# Mutating a minibinder against a gammaproteobacterial carrier domain

The target was a carrier domain-containing protein from Gammaproteobacteria.

Target sequence: MSTVFTIIQQALREVMENDTLEIDENTDFDNDLDLDSVMFVQFLLTLEDKIDGLLFDPDQINMDAFTTVASLIGWLEANVLEVRHVS

Starting binder sequence: SMSFEEIYNEVLSEFPELPEAVSEIATALIDVAKEFEDQGFSKERIIVAVELGGFFFRMLVVRDYPEEEAKYLLAAIDRLVELLKEKFSQ

Predicted complex (target, then binder):
């Protein structure tokens, strides 16, 4: 499991108040997780708190990043790692 | 500044077509703002949350509605986000 995966799982468990929530990289945010708009925004802000240097910009994110846990991991690694490595 | 009830009523008044969809979106975005305010978030962070909630609904509207209805709802979301951001910019 990647460190990013562990962070996503922790954030989802906190937001959904479910310490036993089980996910994998194929987990679908829309079909498997039953997130409403408040929980979704809370999840994003929770990720910002847990991942140093992450700031979600509504102009730079798109729904494709939030299809599955794997797609979110890919987006985070590309956007967070590139920012840190460019410096 | 406008109360949440005044913001809701203003958006429904300005966008009387598709009232169920407009009402659902307005209720949900106002709930985003209320929830983070209740958690003690700064006004700057509440504005970010409202922008992210607006982004969420824009993507759903584009996905789920025919082009003309989507354009209408996107305009309603734009207005709603503007009013909520103004409320927390005071």
């Amino acid at each position: 499991m990647s460190t990013v995966f562990t962070i996503i799982q922790q954030a989802l468990r906190e937001v959904m108040e479910n310490d036993t929530l089980e996910i994998d990289e194929n987990t679908d945010f829309d079909n498997d997780l039953d997130l409403d708009s408040v929980m979704f925004v809370q999840f994003l802000l929770t990720l910002e708190d847990k991942i140093d240097g992450l700031l979600f910009d509504p102009d730079q994110i798109n729904m494709d990043a939030f299809t599955t846990v794997a797609s979110l991991i890919g987006w985070l690694e590309a956007n967070v790692l590139e920012v840190r490595h460019v410096s | 500044s406008m109360s949440f009830e005044e913001i809701y009523n203003e958006v429904l008044s300005e966008f009387p077509e598709l009232p169920e969809a407009v009402s659902e979106i307005a209720t949900a975005l106002i709930d985003v703002a209320k929830e983070f305010e209740d958690q003690g978030f700064s006004k700057e962070r509440i504005i970010v949350a409202v922008e992210l909630g607006g982004f969420f609904f824009r993507m759903l509207v584009v996905r789920d509605y025919p082009e003309e209805e989507a354009k209408y709802l996107l305009a309603a979301i734009d207005r709603l986000v503007e009013l909520l951001k103004e409320k927390f910019s005071q």

All structures and binding effects described here were predicted by computation, and none was measured.

## E51N

The first variant replaced Glu51, on the binder's third helix, which only grazed target Pro58. The mutation was predicted to be neutral, and the starting design remained the incumbent. Asn51 made the same marginal contact, suggesting that the negative charge had contributed little.

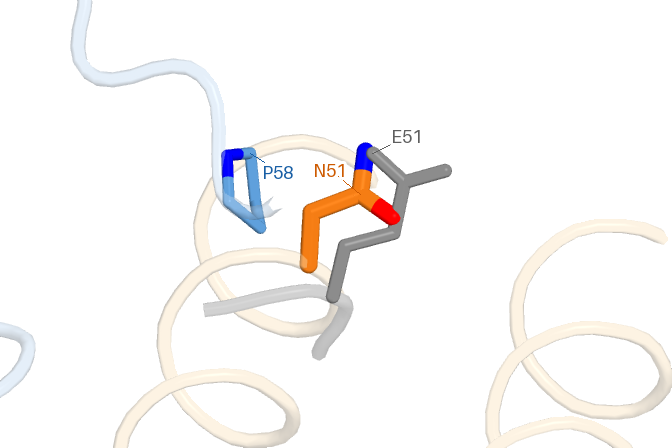
E51N beside target Pro58, with the old side chain in gray, the new one in orange and the target in blue. In every panel, a dashed line is a polar contact in that particular model; the discussion ignores those that don't recur across predictions.

## V32Y + F56T

Binder Val32, on helix 2, rested against target Ser37, Val38 and Val41, while binder Phe56, on helix 3, met Ser37 and Phe40. The calculation strongly disfavored this pair of mutations. The complex could not be modelled reliably, so crowding by the tyrosine and loss of the phenylalanine ring were only possible explanations.

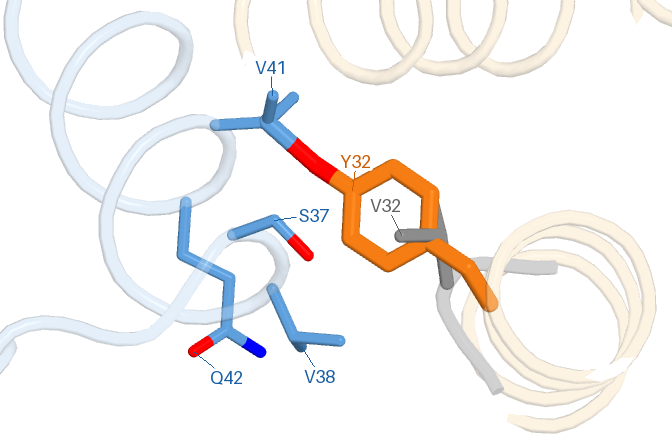
V32Y with target Ser37, Val38, Val41 and Gln42.

## F56Y + D64H

This variant added a hydroxyl to binder Phe56, beside target Ser37 and Phe40, and replaced binder Asp64, which had no stable partner. Computed binding went up sharply, and the variant became the incumbent.

Tyr56 kept the ring's contacts, added target Asp36 and hydrogen-bonded to the backbone of target Leu35. His64 formed a hydrogen bond with target Asp30, and binder Arg63 gained one to the backbone of target Met63. The hydroxyl may have anchored the ring, and histidine may have suited an acidic neighbor better than aspartate did, but their contributions could not be separated.

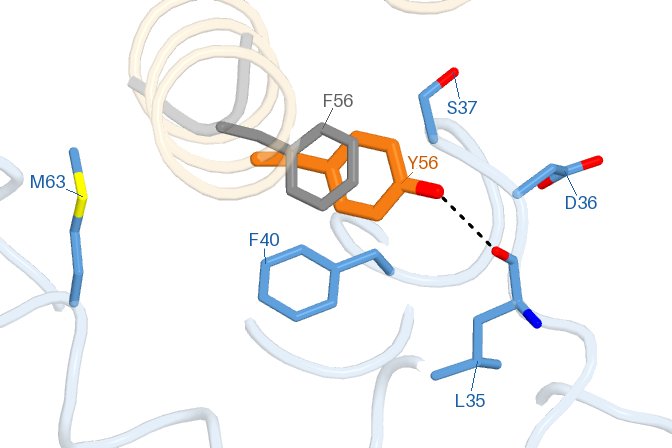
F56Y among target Leu35, Asp36, Ser37, Phe40 and Met63.

## D31N + L52V

Binder Asp31 only brushed target Val38, whereas Leu52, on helix 3, lay against a hydrophobic patch of target Val41, Leu44, Leu45 and Pro58. Mutating both gave a large predicted loss. Asn31 stayed peripheral, and Val52 touched target Phe40, Val41 and Leu44 but no longer Leu45 or Pro58. The shorter side chain probably covered the patch less well.

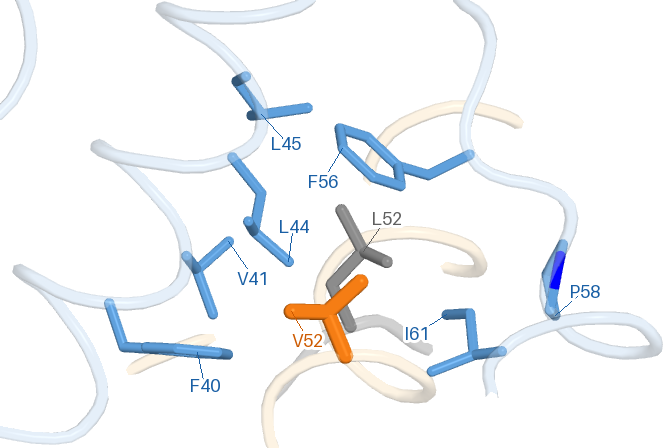
L52V with nearby target residues, including Phe40, Val41, Leu44, Leu45 and Pro58.

## F41Q + L52P

Here the binder's loop residue Phe41, which touched target Leu45, became glutamine, and Leu52 on the hydrophobic patch became proline. The combination was predicted to be highly deleterious, and no trustworthy bound structure emerged. Proline lacks the backbone NH needed for helical hydrogen bonding, so it may have distorted helix 3.

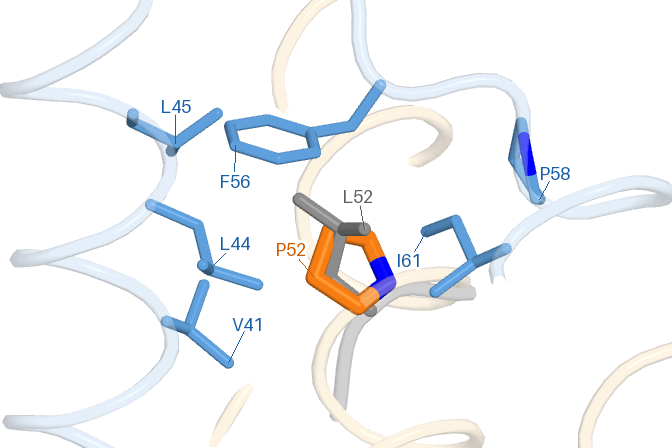
L52P with target Val41, Leu44, Leu45, Phe56, Pro58 and Ile61.

## Y56T

Threonine replaced binder Tyr56, which bonded to the target's Leu35 backbone and lay against Asp36, Ser37 and Phe40. Computed binding dropped steeply. Thr56 retained only Phe40, and binder Phe55 lost its own contact with that target ring. This single mutation established the importance of position 56, where threonine was apparently too short to span the site.

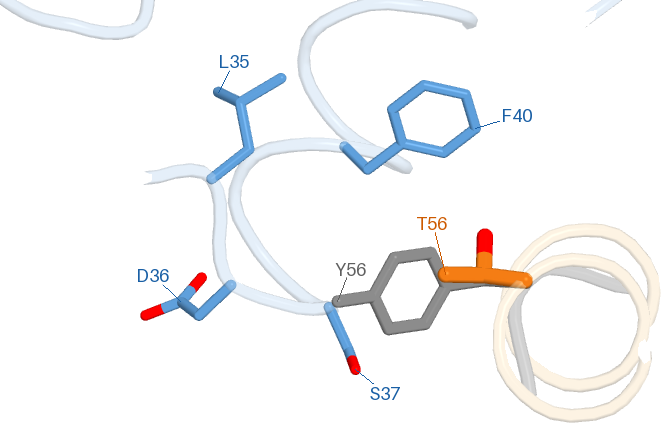
Y56T beside target Leu35, Asp36, Ser37 and Phe40.

## R63Q + H64N

Binder Arg63 hydrogen-bonded to target Thr67 and the backbones of Met63 and Phe66, while binder His64 bonded to target Asp30. Exchanging both for amides was disfavored by the calculation. Gln63 scarcely reached target Met63, Asn64 had no lasting contact, and binder Tyr56 lost its bond to target Leu35. Amides can form hydrogen bonds, but these shorter side chains probably lacked the reach.

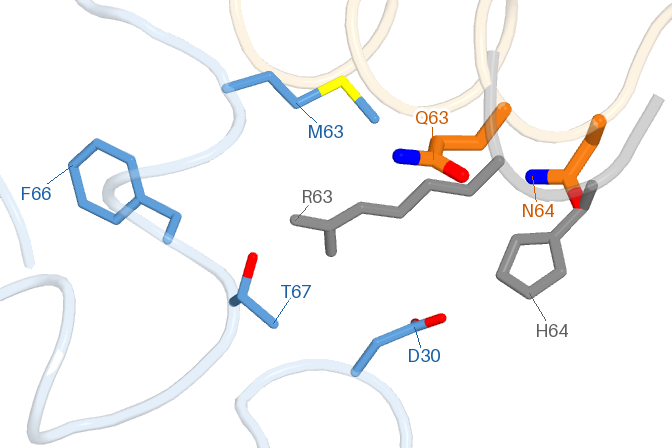
R63Q + H64N with target Asp30, Met63, Phe66 and Thr67.

## E51M + Y56I

In the incumbent, Glu51 leaned on target Pro58, and Tyr56 stretched from target Phe40 to the Leu35 backbone. Substituting methionine and isoleucine produced a large predicted loss. Met51 made no consistent contact, and Ile56 met target Phe40, Val41 and Leu44, leaving Leu35 through Ser37 behind. Hydrophobicity alone seemed a poor substitute for tyrosine's long, flat shape and polar tip.

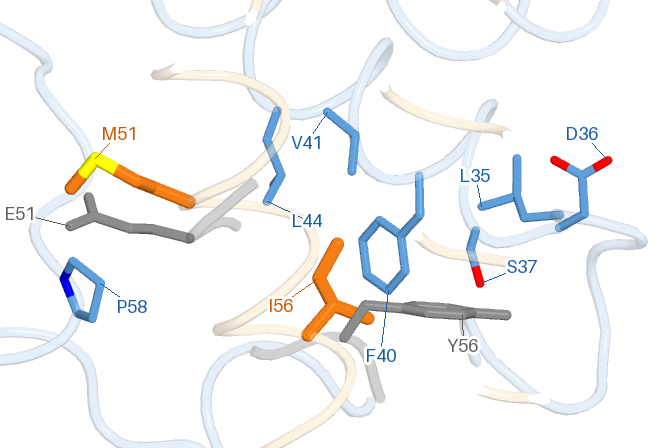
E51M + Y56I with target Leu35, Asp36, Ser37, Phe40, Val41, Leu44 and Pro58.

## E51I + F55L

Another mutation of binder Glu51, next to target Pro58, was paired with one of Phe55, whose ring sat among target Phe40, Ile61, Met63 and Phe66. Computed binding went down. Ile51 still touched Pro58, while Leu55 reached only Pro58 and Met63. Since position 51 had tolerated an earlier change, the lost aromatic packing at 55 was the likelier cause.

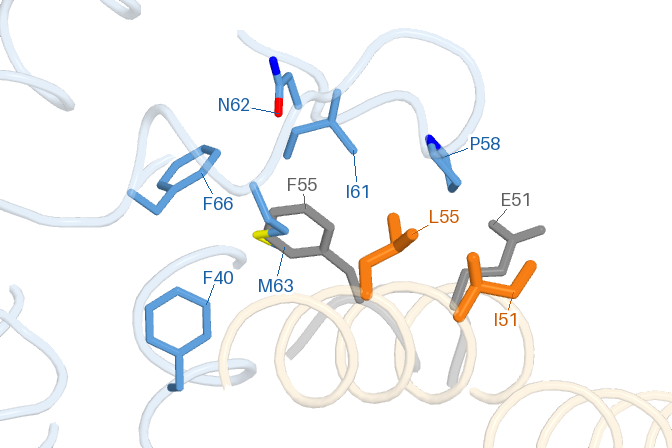
E51I + F55L with target Phe40, Pro58, Ile61, Asn62, Met63 and Phe66.

## E35W + L52K

Binder Glu35, which contacted target Val38, became tryptophan, and Leu52 on the hydrophobic patch became lysine. The variant was heavily disfavored by the calculation.

Trp35 added target Gln42, and Lys52 gained a salt bridge to target Glu48 and a bond to the target's Phe56 backbone while losing Pro58. The added contacts did not explain the outcome. Stripping water from a charge beside nonpolar residues may have cost more than the bonds repaid, although the tryptophan could also have contributed.

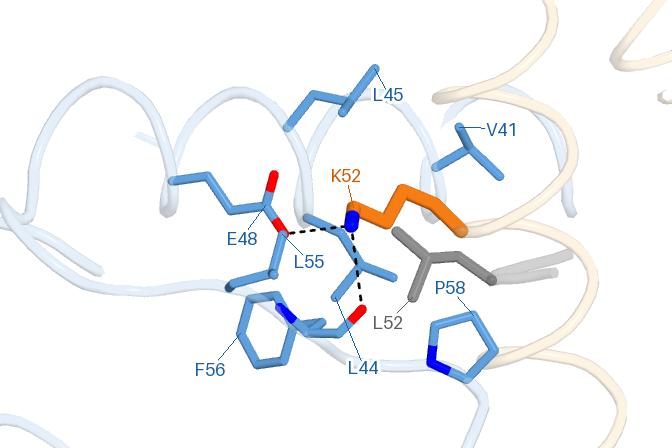
L52K with target Val41, Leu44, Leu45, Glu48, Leu55, Phe56 and Pro58.

## E51L + R63F

Hydrophobic residues replaced binder Glu51, beside target Pro58, and Arg63, which bonded to target Met63, Phe66 and Thr67. The result was a predicted loss. Leu51 preserved the proline contact, but Phe63 merely skimmed Met63. As with glutamine at this position, losing arginine's long-reaching hydrogen-bond donors was a plausible reason.

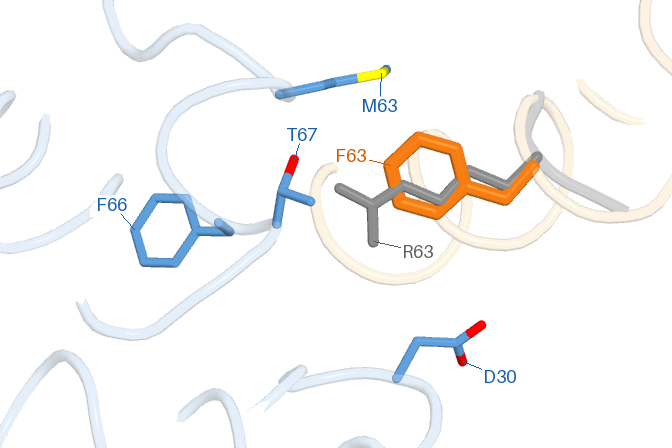
R63F near target Asp30, Met63, Phe66 and Thr67.

## F41Y + Y56T

This variant added a hydroxyl to binder Phe41, beside target Leu45, and again put threonine in place of Tyr56, the partner of target Leu35 through Ser37 and Phe40. It was predicted to be strongly deleterious. Tyr41 had no persistent contact, and Thr56 held only Phe40. Y56T alone had caused a large predicted loss, so little could be inferred about F41Y.

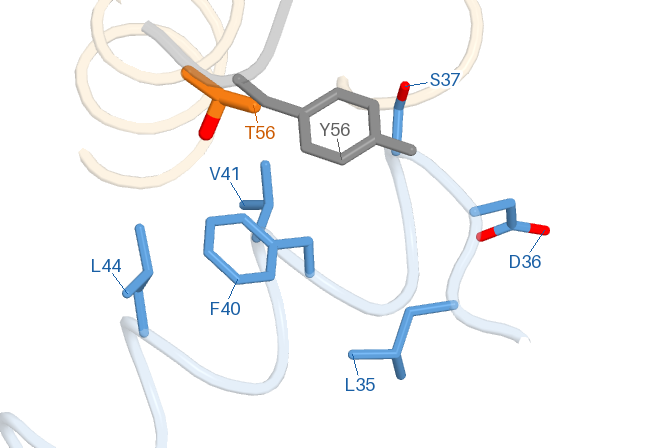
Y56T with target Leu35, Asp36, Ser37, Phe40, Val41 and Leu44.

## E51M

Methionine was next tested alone in place of binder Glu51, against target Pro58. Computed binding was essentially unchanged, and the incumbent kept its glutamate. Met51 maintained the proline contact, consistent with a permissive position. This also pointed to Y56I as the main source of the predicted loss in E51M + Y56I.

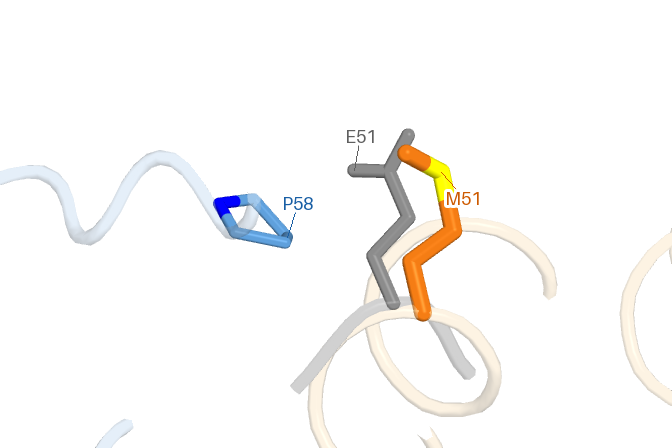
E51M next to target Pro58.

## V32M + F55W

Both mutations enlarged binder side chains: Val32, against target Ser37 and Val38, and Phe55, among target Phe40, Ile61, Met63 and Phe66. A large predicted loss followed. The new residues kept those partners, and Met32 added target Val41, yet binder Glu35, Phe36 and Met59 lost touch with target Val38, Leu45 and Phe40, respectively. Extra bulk at either position may have wedged the surfaces apart.

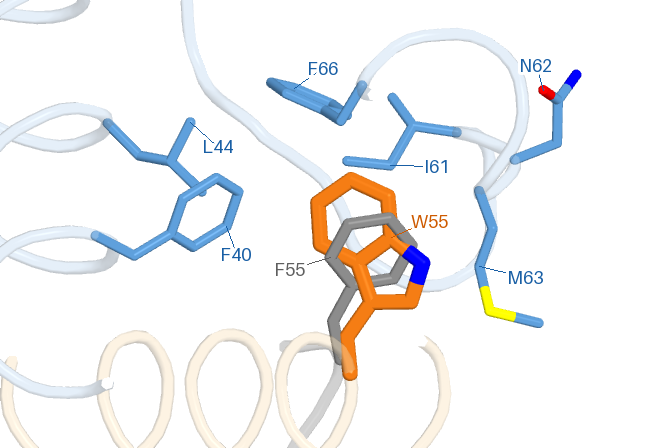
F55W among target Phe40, Leu44, Ile61, Asn62, Met63 and Phe66.

## F36Y + F55T

Binder Phe36, lying across target Val41, Gln42 and Leu45, became tyrosine, and Phe55, in the cluster around target Phe40, became threonine. The calculation disfavored the pair. Tyr36 added a bond to the Gln42 backbone, but Thr55 retained only target Phe66, and binder Tyr56 lost its bond to target Leu35. The missing ring probably outweighed anything the new hydroxyl offered.

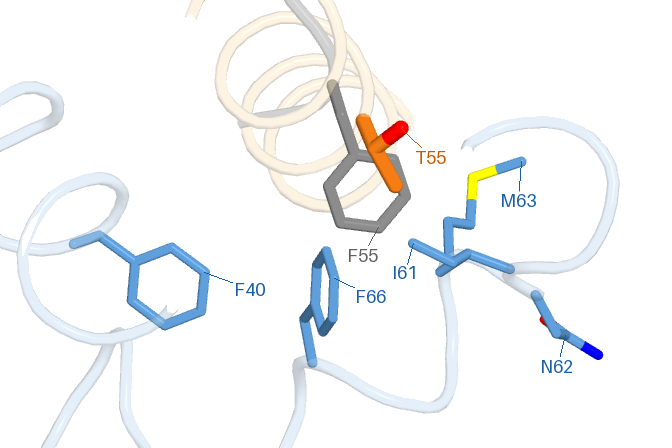
F55T with target Phe40, Ile61, Asn62, Met63 and Phe66.

## L52R

Arginine alone replaced binder Leu52 against target Val41, Leu44, Leu45 and Pro58. The mutation was predicted to be deleterious. Like lysine, Arg52 formed a salt bridge with target Glu48 and bonded to the target's Phe56 backbone, but gave up Pro58. Binder Phe55 also lost target Phe40, and Tyr56 lost target Leu35 and Asp36. Accommodating a long, charged side chain apparently disturbed more valuable interactions nearby.

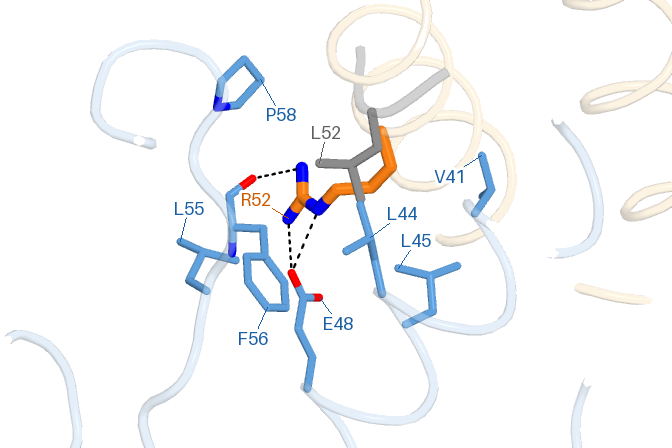
L52R with target Val41, Leu44, Leu45, Glu48, Leu55, Phe56 and Pro58.

## Y56H + H64D

This variant changed binder Tyr56, bonded to the target's Leu35 backbone, and returned His64, bonded to target Asp30, to aspartate. Computed binding fell. His56 lost Leu35 but lay against target Ser37 and Phe40 and hydrogen-bonded to Asp30 and Ser37, while Asp64 found no steady partner. The predicted loss was milder than with threonine or isoleucine at 56, suggesting that a polar ring could partly stand in for tyrosine.

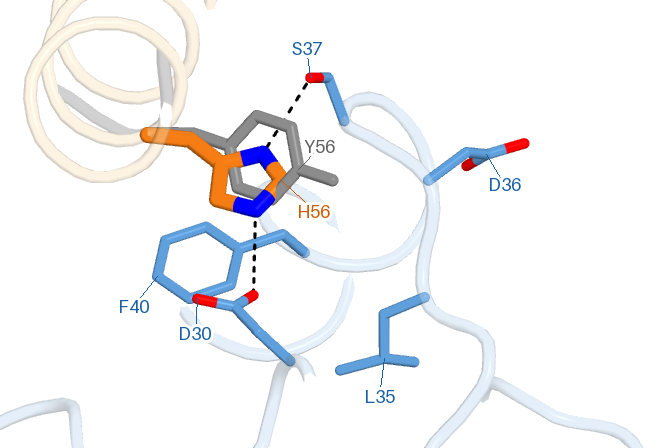
Y56H with target Asp30, Leu35, Asp36, Ser37 and Phe40.

## F41I + Y56N

Isoleucine replaced binder Phe41 at target Leu45, and asparagine replaced Tyr56 between target Leu35 and Phe40. The calculation strongly disfavored this variant. Ile41 did not stay in contact with the target, and Asn56 touched only Phe40. The resemblance to threonine suggested that polarity without length was insufficient, though F41I may have shared responsibility.

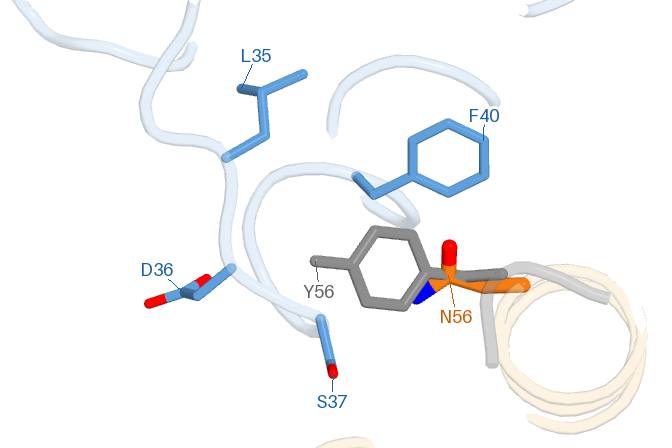
Y56N beside target Leu35, Asp36, Ser37 and Phe40.

## A28G

Binder Ala28, on helix 2, made only glancing contact with target Ser37. Removing its methyl group was predicted to be beneficial, and the variant became the incumbent. The Gly28 backbone hydrogen-bonded to Ser37. Glycine usually destabilizes a helix, but here it probably let the serine approach the main chain.

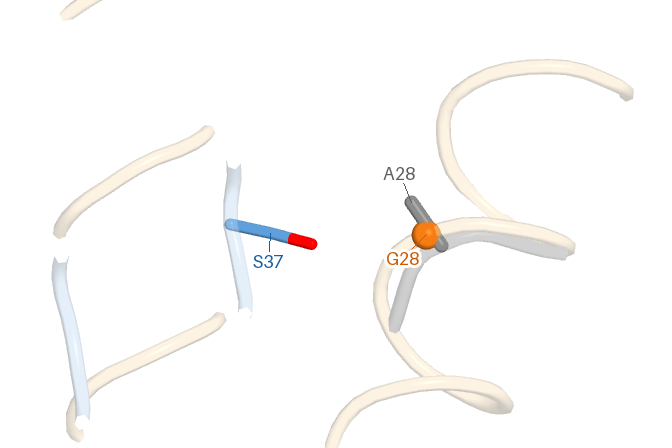
A28G next to target Ser37.

## F56Y + D64H + A28G

The best design overall carried these mutations, with a large predicted gain over the start and a confidently modelled interface.

Final binder sequence: SMSFEEIYNEVLSEFPELPEAVSEIATGLIDVAKEFEDQGFSKERIIVAVELGGFYFRMLVVRHYPEEEAKYLLAAIDRLVELLKEKFSQ

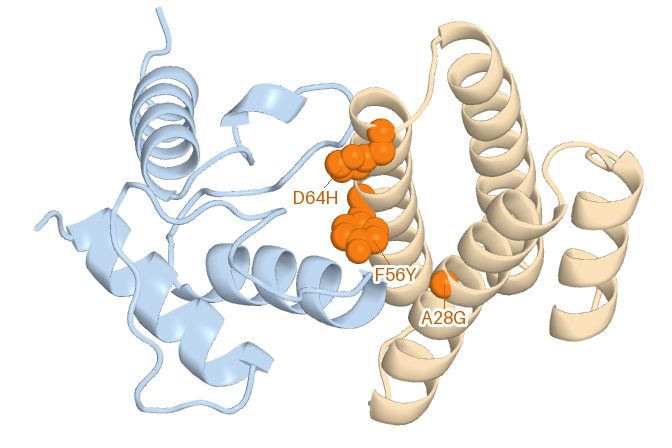
The final complex, with the target in pale blue, the binder in pale orange and the side chains changed by F56Y + D64H + A28G as orange spheres.

## What the predictions favored against this target

The predictions favored a closely fitted hydrophobic center on binder helix 3. Leucine at 52 suited target Val41, Leu44, Leu45 and Pro58, and phenylalanine at 55 suited target Phe40, Ile61, Met63 and Phe66. Tyrosine at 56 combined ring packing with a hydrogen bond to the target's Leu35 backbone. Binder Val32 and Phe36 extended this surface along the target helix, although neither was mutated alone.

Around that center, the calculation preferred polar groups able to reach their partners: binder Arg63 for the target's Met63 and Phe66 backbones and, in the final model, a salt bridge with Asp30, and the Gly28 backbone for target Ser37. The role of binder His64 was less certain, since it was never tested alone and was not among the final contacts. Binder position 51 tolerated both asparagine and methionine.

The changes to avoid, several judged only in pairs, were nonaromatic residues at binder position 56, shorter or charged residues or proline at 52, smaller or larger residues at 55, added bulk at 32 and removal of Arg63. New hydrogen bonds or salt bridges brought no predicted gain when they came at the expense of the central packing.